The target is a helix-turn-helix protein from Clostridiaceae.

Target sequence: MRVTPIRLKRINAGINCDEAISMLGISKSMLYKIEIGNRSPSKNVIAKMSELYKCPVDDIFKAIKITRKLDKGVDKV

Starting minibinder: MSINKKVLEKLKEAVASASTPEEIEEKAKEVAELVASLVEEAGGSPEDIFEVVLEVMTDPEFDALEDGNPQATALMDALLDLVEQ

Here is the predicted structure of the unmutated complex.
Amino acid sequence: MRVTPIRLKRINAGINCDEAISMLGISKSMLYKIEIGNRSPSKNVIAKMSELYKCPVDDIFKAIKITRKLDKGVDKV
Amino acid sequence: MSINKKVLEKLKEAVASASTPEEIEEKAKEVAELVASLVEEAGGSPEDIFEVVLEVMTDPEFDALEDGNPQATALMDALLDLVEQ
């Protein structure tokens, strides 16, 4: 699995997948989809990511947008 | 039929047949074994098992199945637990 900007925010915060799904209130498959760029998180999840990853909301939003652009650049059929 | 398509079809069958948490775990193991077997047969490495699961998880057909079916999400989560390393 490629390290995307939003995945890197989680890793740099020292948060593993099991902690993230529990704290964000999302499924493991949803976390992977967000980190791949297949899905965008809700505004509520973005706010929780900001708190959990100790990162400004604007930086979380920017990381998600870049991650989504990277996924769209891999021609998905 | 490609590896991803074979795995996707097995997943759809598993979601349709599993009703209890125990059945979901059993089916997740069966799918994980299928993926491992197909990857090894193709000359792939253990790392490819996880990547195949991720590709199937994001396939529009399976993604749509999860949207209306919490058992599909539960089964995929169990499968991810087994193959993430």
């Amino acid at each position: 699995m490629r390290v995307t900007p939003i995945r890197l925010k989680r890793i740099n915060a020292g948060i593993n997948c099991d902690e993230a799904i529990s704290m964000l209130g999302i499924s493991k498959s949803m976390l992977y989809k967000i980190e791949i760029g297949n899905r965008s998180p809700s505004k509520n999840v973005i706010a929780k990511m900001s708190e959990l990853y100790k990162c400004p909301v604007d930086d979380i939003f920017k990381a998600i947008k870049i991650t989504r652009k990277l996924d769209k650049g891999v021609d998905k059929v | 039929m490609s590896i991803n398509k074979k795995v996707l079809e097995k997943l759809k069958e598993a979601v349709a047949s599993a009703s209890t948490p125990e059945e979901i775990e059993e089916k997740a193991k069966e799918v994980a074994e299928l993926v491992a077997s197909l990857v090894e047969e193709a000359g792939g490495s253990p790392e490819d098992i996880f990547e195949v699961v991720l590709e199937v998880m994001t396939d529009p057909e399976f993604d749509a199945l999860e949207d209306g079916n919490p058992q599909a999400t539960a089964l995929m989560d169990a499968l991810l637990d087994l193959v993430e390393q």

All structures here are computational predictions, and each outcome is judged from the modelled interface rather than measured.

## Design 1: D63G and E66F

Swapping in D63G and E66F makes predicted affinity fall sharply. In the binder's fourth helix, Asp63 forms salt bridges with the target's Lys33 and Arg39, while Glu66 pairs with that same lysine and hydrogen bonds to target Ser29. The variant cannot be placed reliably, plausibly because neither glycine nor phenylalanine complements this positive patch. The starting design remains the incumbent, our best so far.

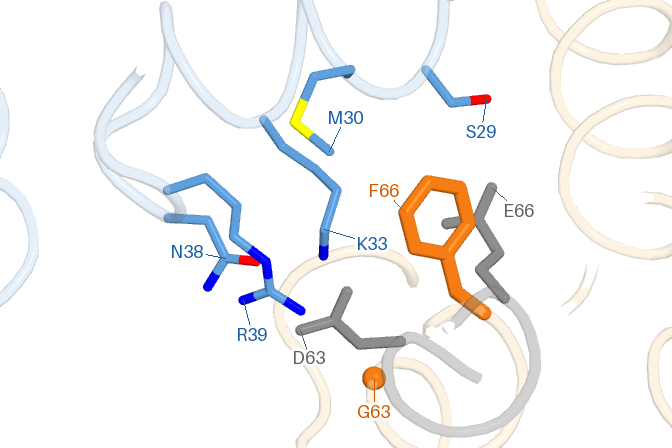
D63G and E66F near target Ser29, Lys33 and Arg39, with old side chains gray, new ones orange and target residues blue. The close-ups each come from a single predicted structure, whose polar contacts are dashed; the text follows the consensus of the predictions, so the two can differ.

## Design 2: F50Y, E51L and T58I

Together, F50Y, E51L and T58I are predicted to destabilize the complex severely. Along the binder's third helix, Phe50 rests against target Tyr32, Glu51 hydrogen bonds to the backbone of target Met1, and Thr58 touches target Asn38. With all three changed and no trustworthy pose, no single swap can take the blame.

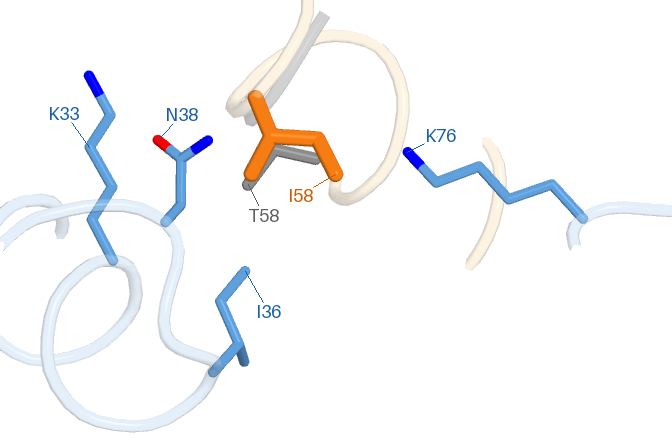
T58I beside target Lys33, Ile36 and Asn38.

## Design 3: E51T

With E51T alone, predicted affinity decreases. Threonine, shorter than glutamate, loses the hydrogen bond to the backbone of target Met1, and binder Leu54 also slips away from target Ile36. Either loss could contribute.

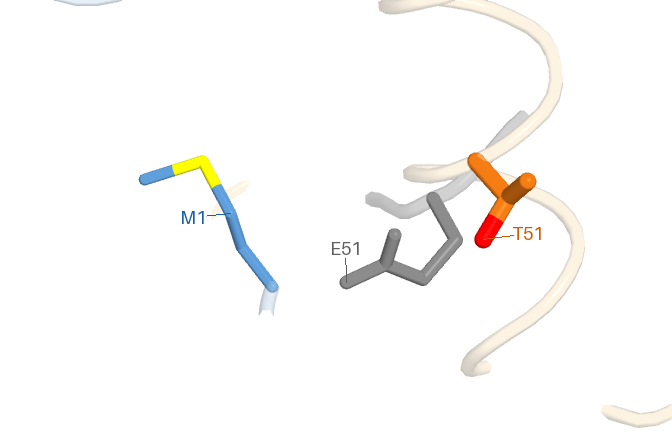
E51T near target Met1.

## Design 4: A18V, T58I and A74E

Predicted affinity rises with A18V, T58I and A74E, and all three carry forward. Where binder Thr58 touches only target Asn38, Ile58 also reaches target Ile36, a natural partner for a branched hydrophobic side chain. Binder positions 18, in a loop, and 74, in the fifth helix, make no lasting target contact before or after. Ile58 is the likeliest contributor, though this design does not isolate it.

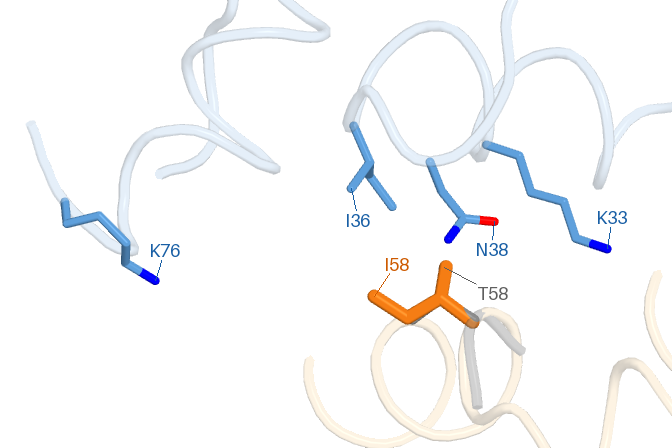
T58I with target Lys33, Ile36 and Asn38.

## Design 5: E51R and L54F

The pair E51R and L54F is predicted to be very damaging. Binder Glu51 has no persistent partner in this incumbent, and arginine finds none either. Phe54 keeps leucine's contacts with target Tyr32 and Ile36 and adds Met1, but binder Phe50 loses its hold on that tyrosine. The larger ring may be crowding its neighbors.

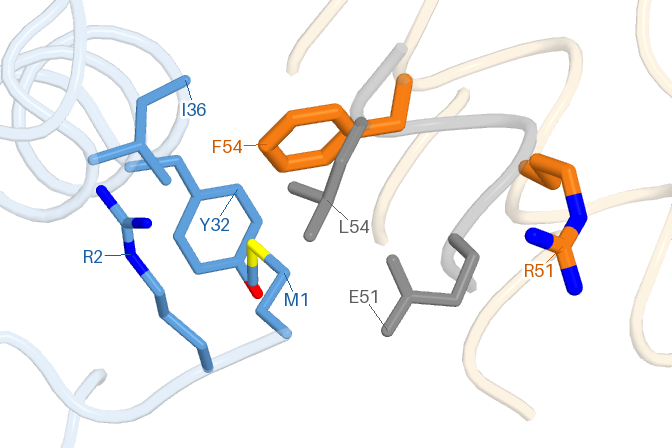
E51R and L54F near target Met1, Arg2, Tyr32 and Ile36.

## Design 6: L80F

L80F lowers predicted affinity. Leu80, in the binder's fifth helix, nestles among the target's Lys28, Ser29 and Tyr32. Phenylalanine loses the serine contact, and binder Asp81 stops resting against target Lys28, suggesting that a flat ring fits this spot less well.

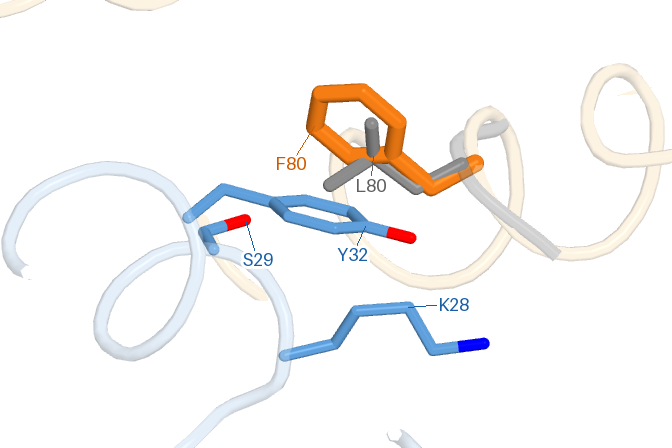
L80F among target Lys28, Ser29 and Tyr32.

## Design 7: T20S, I58T and E66M

Combining T20S, I58T and E66M brings a large decrease in predicted affinity. Returning to Thr58 gives up the contact with target Ile36, and uncharged Met66 loses the salt bridge to target Lys33. Both losses probably matter more than the swap at binder loop position 20, where neither residue engages the target.

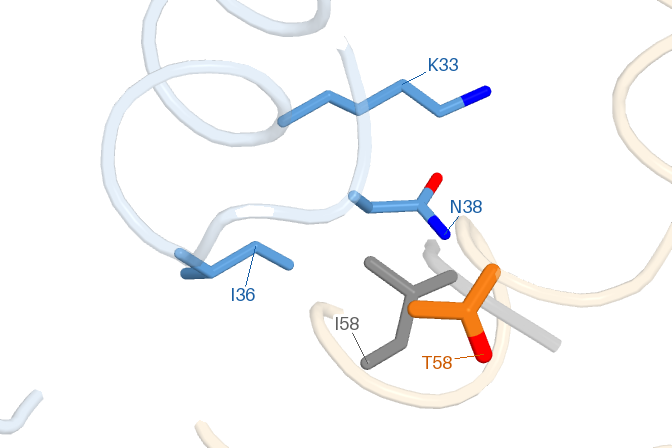
I58T beside target Lys33, Ile36 and Asn38.

## Design 8: E51F, E66D and L80Q

Predicted affinity falls steeply with E51F, E66D and L80Q. No dependable pose emerges, so explanations are tentative. Binder Asp66 may be too short to pair well with target Lys33, and Gln80 brings a polar amide to leucine's seat against target Tyr32. Binder position 51 has no regular contact to lose.

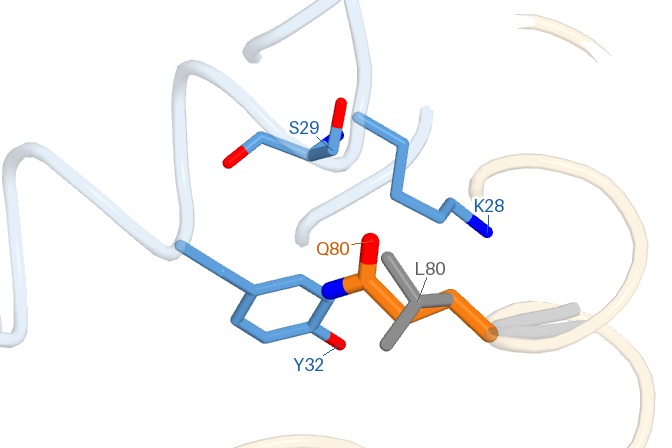
L80Q laid onto the incumbent's pose, near target Lys28, Ser29 and Tyr32.

## Design 9: M57I, E66L and L80Q

M57I, E66L and L80Q are predicted to destabilize the complex greatly. Met57, in the binder's third helix, lies across target Ser29, Tyr32 and Lys33, a span that shorter, branched isoleucine may not cover. The binder also loses Glu66's charge and Leu80's hydrophobic tip, and the pose is too uncertain to separate these effects.

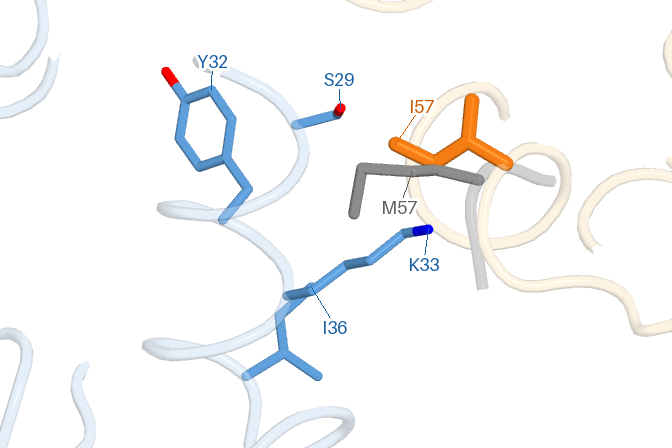
M57I laid onto the incumbent's pose, near target Ser29, Tyr32, Lys33 and Ile36.

## Design 10: I58A

On its own, I58A is predicted to be highly damaging. Alanine still touches target Asn38 but no longer reaches Ile36, and no other contacts change. This isolates binder position 58 and suggests that isoleucine's hydrophobic reach matters.

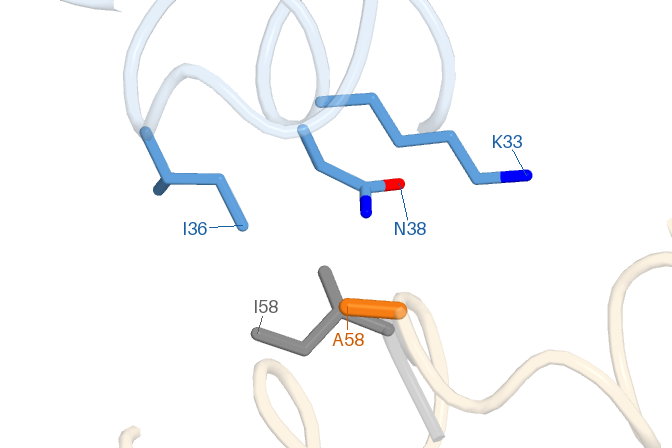
I58A beside target Lys33, Ile36 and Asn38.

## Design 11: D48E

D48E increases predicted affinity and joins the incumbent. The swap lengthens a side chain in the binder's third helix while keeping its charge. Neither version consistently touches the target, so contacts do not explain the gain.

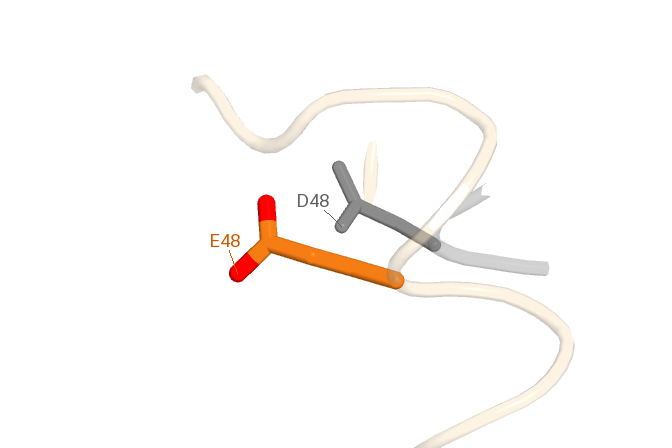
D48E, with no target residue close enough to draw.

## Design 12: I58E

With I58E, predicted affinity falls a long way. Binder Ile58 leans on target Asn38 in this incumbent, whereas the glutamate variant has no reliable placement. A charged group may be unwelcome so near the target's hydrophobic Ile36.

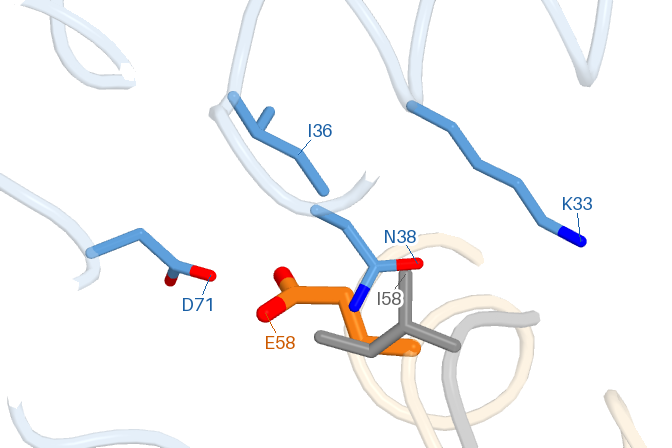
I58E near target Lys33, Ile36 and Asn38.

## Design 13: K10E and V15A

K10E and V15A are predicted to be advantageous together, and both are kept. These positions in the binder's first helix stay off the interface, but contacts shift elsewhere. Binder Glu66 gains a hydrogen bond to target Ser29, and binder Asp67 a salt bridge to target Arg39. Binder Asp77 trades a hydrogen bond to target Ser29 for one to the backbone of target Lys28. A more negative binder may suit this positive site, though neither swap is tested alone.

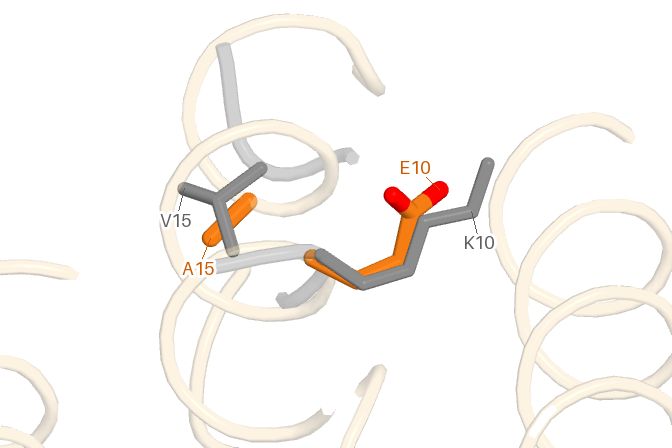
K10E and V15A, with no target residue close enough to draw.

## Design 14: I58Y and D63Y

Introducing I58Y and D63Y causes a steep decrease in predicted affinity. Binder Tyr58 may be too bulky for isoleucine's place against target Ile36 and Asn38, while neutral Tyr63 cannot reproduce aspartate's salt bridges to target Lys33 and Arg39. The variant's binding geometry is unresolved.

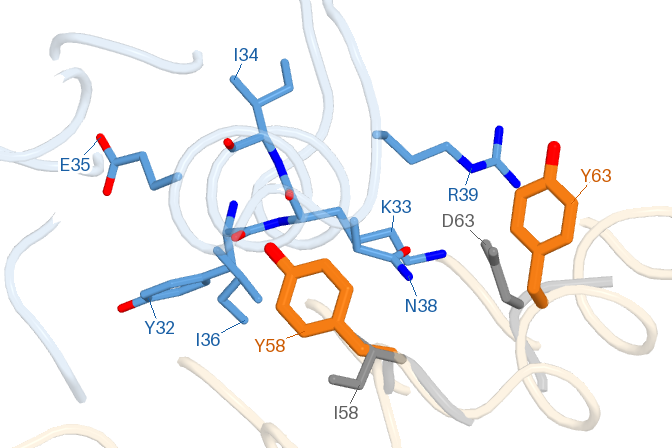
I58Y and D63Y laid onto the incumbent's pose, near target Lys33, Ile36, Asn38 and Arg39.

## Design 15: I58T and L80A

I58T with L80A is predicted to be strongly destabilizing. Both trim hydrophobic surface from the binder, one facing target Ile36 and the other target Lys28, Ser29 and Tyr32. No convincing pose remains, perhaps because too little snug contact survives.

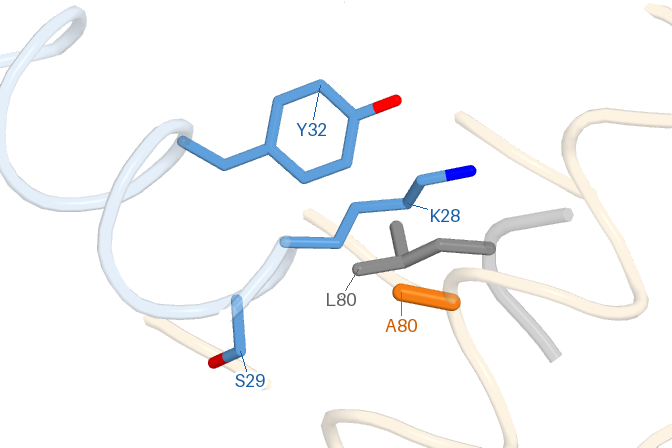
L80A among target Lys28, Ser29 and Tyr32.

## Design 16: D77P and E84D

Predicted affinity drops sharply after D77P and E84D. In the binder's fifth helix, Asp77 hydrogen bonds to the backbone of target Lys28 and Ser29, while Glu84 forms a salt bridge with that lysine and hydrogen bonds to target Tyr32. Proline lacks aspartate's carboxylate and may distort the helix, but the variant's placement is too doubtful to tell.

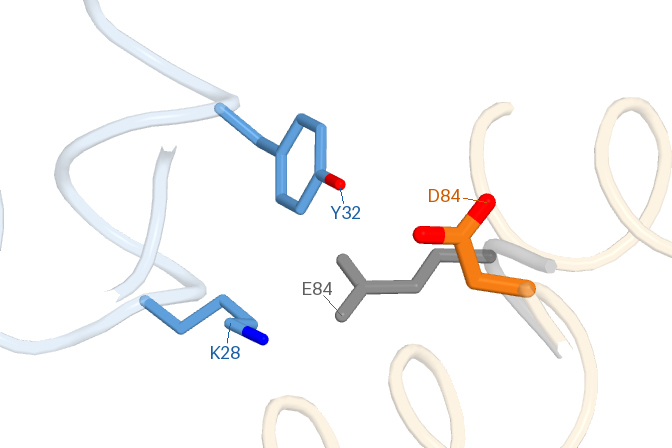
E84D laid onto the incumbent's pose, near target Lys28 and Tyr32.

## Design 17: E84D

E84D by itself is predicted to be very damaging. Aspartate keeps the hydrogen bond to target Tyr32 but loses both the salt bridge and the close fit with target Lys28, and binder Ile58 parts from target Ile36. Escaping the like charge of target Asp18 apparently does not compensate. Since the binder's charge is unchanged, reach seems decisive.

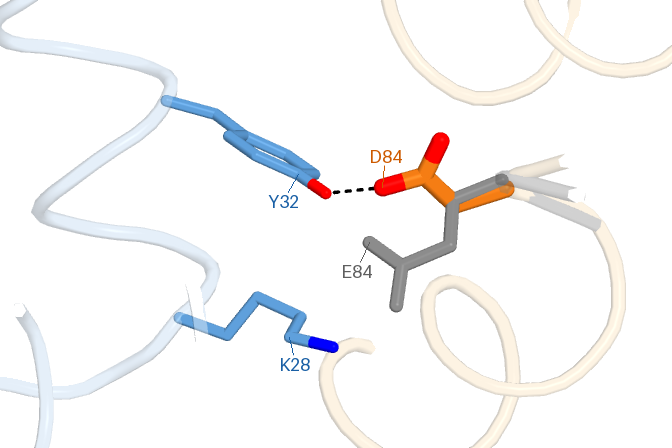
E84D beside target Lys28 and Tyr32.

## Design 18: E66D and D77L

With E66D and D77L, predicted affinity decreases greatly. Binder Leu77 has no side-chain oxygen to accept hydrogen bonds from the target backbone at Lys28 and Ser29, and Asp66 may fall short of target Ser29 and Lys33. Without a credible pose, both remain inferences.

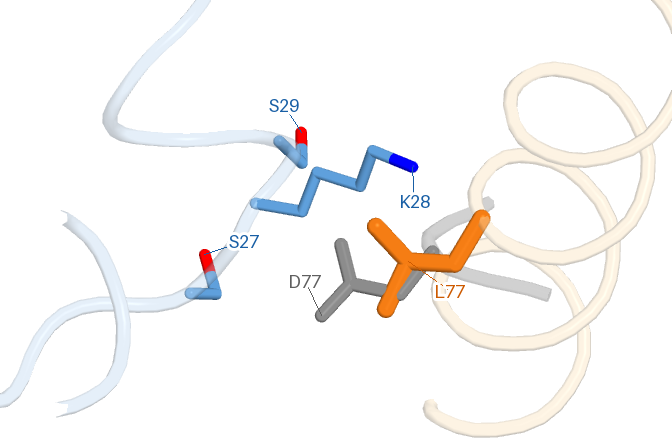
D77L near target Ser27, Lys28 and Ser29.

## Design 19: E66H and L80M

E66H and L80M are predicted to destabilize the complex substantially. Histidine cannot replace binder Glu66's negative charge opposite target Lys33, and flexible methionine may fill Leu80's niche less neatly. The model cannot settle where this variant sits.

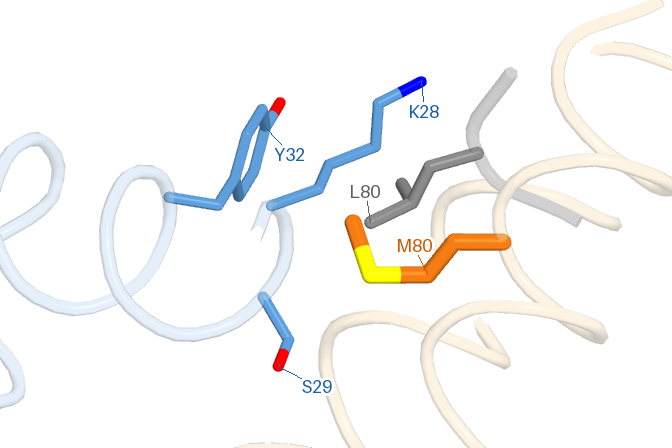
L80M among target Lys28, Ser29 and Tyr32.

## What the predictions favor

Design 13 is the best overall. It carries K10E, V15A, A18V, D48E, T58I and A74E, with a confidently modelled interface and predicted affinity far above the start.

Final sequence: MSINKKVLEELKEAAASVSTPEEIEEKAKEVAELVASLVEEAGGSPEEIFEVVLEVMIDPEFDALEDGNPQATELMDALLDLVEQ

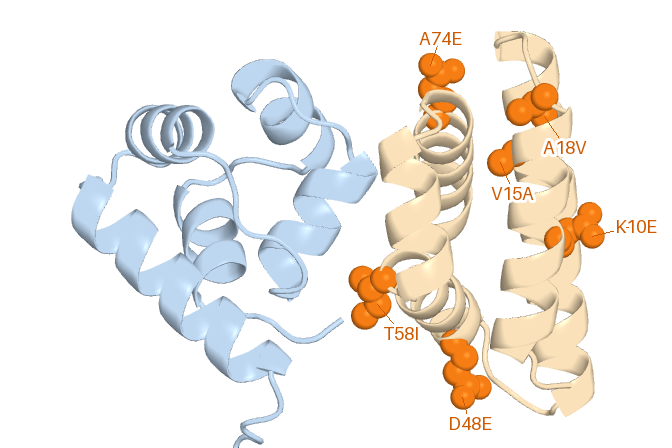
The final complex, with the target pale blue, the binder pale orange and side chains that differ from the start as orange spheres.

The predictions favor a closely fitted hydrophobic center. Binder Phe50, Leu54, Met57 and Leu80 gather around target Tyr32, and binder Ile58 extends the patch to target Ile36 and Asn38. Medium-sized aliphatic side chains look best where tested singly: isoleucine beats alanine and glutamate at 58, and leucine beats phenylalanine at 80.

Around that center, they favor acidic side chains of suitable length. Binder Asp63, Glu66 and Asp67 meet the patch formed by target Lys33 and Arg39, while binder Asp81 and Glu84 pair with target Lys28. Binder Asp77 and Glu51 hydrogen bond to the target's backbone. Swaps away from the interface can help too, for less evident reasons. At the interface, the predictions argue against removing or shortening the acids, adding bulky rings, and making the hydrophobic residues smaller or polar.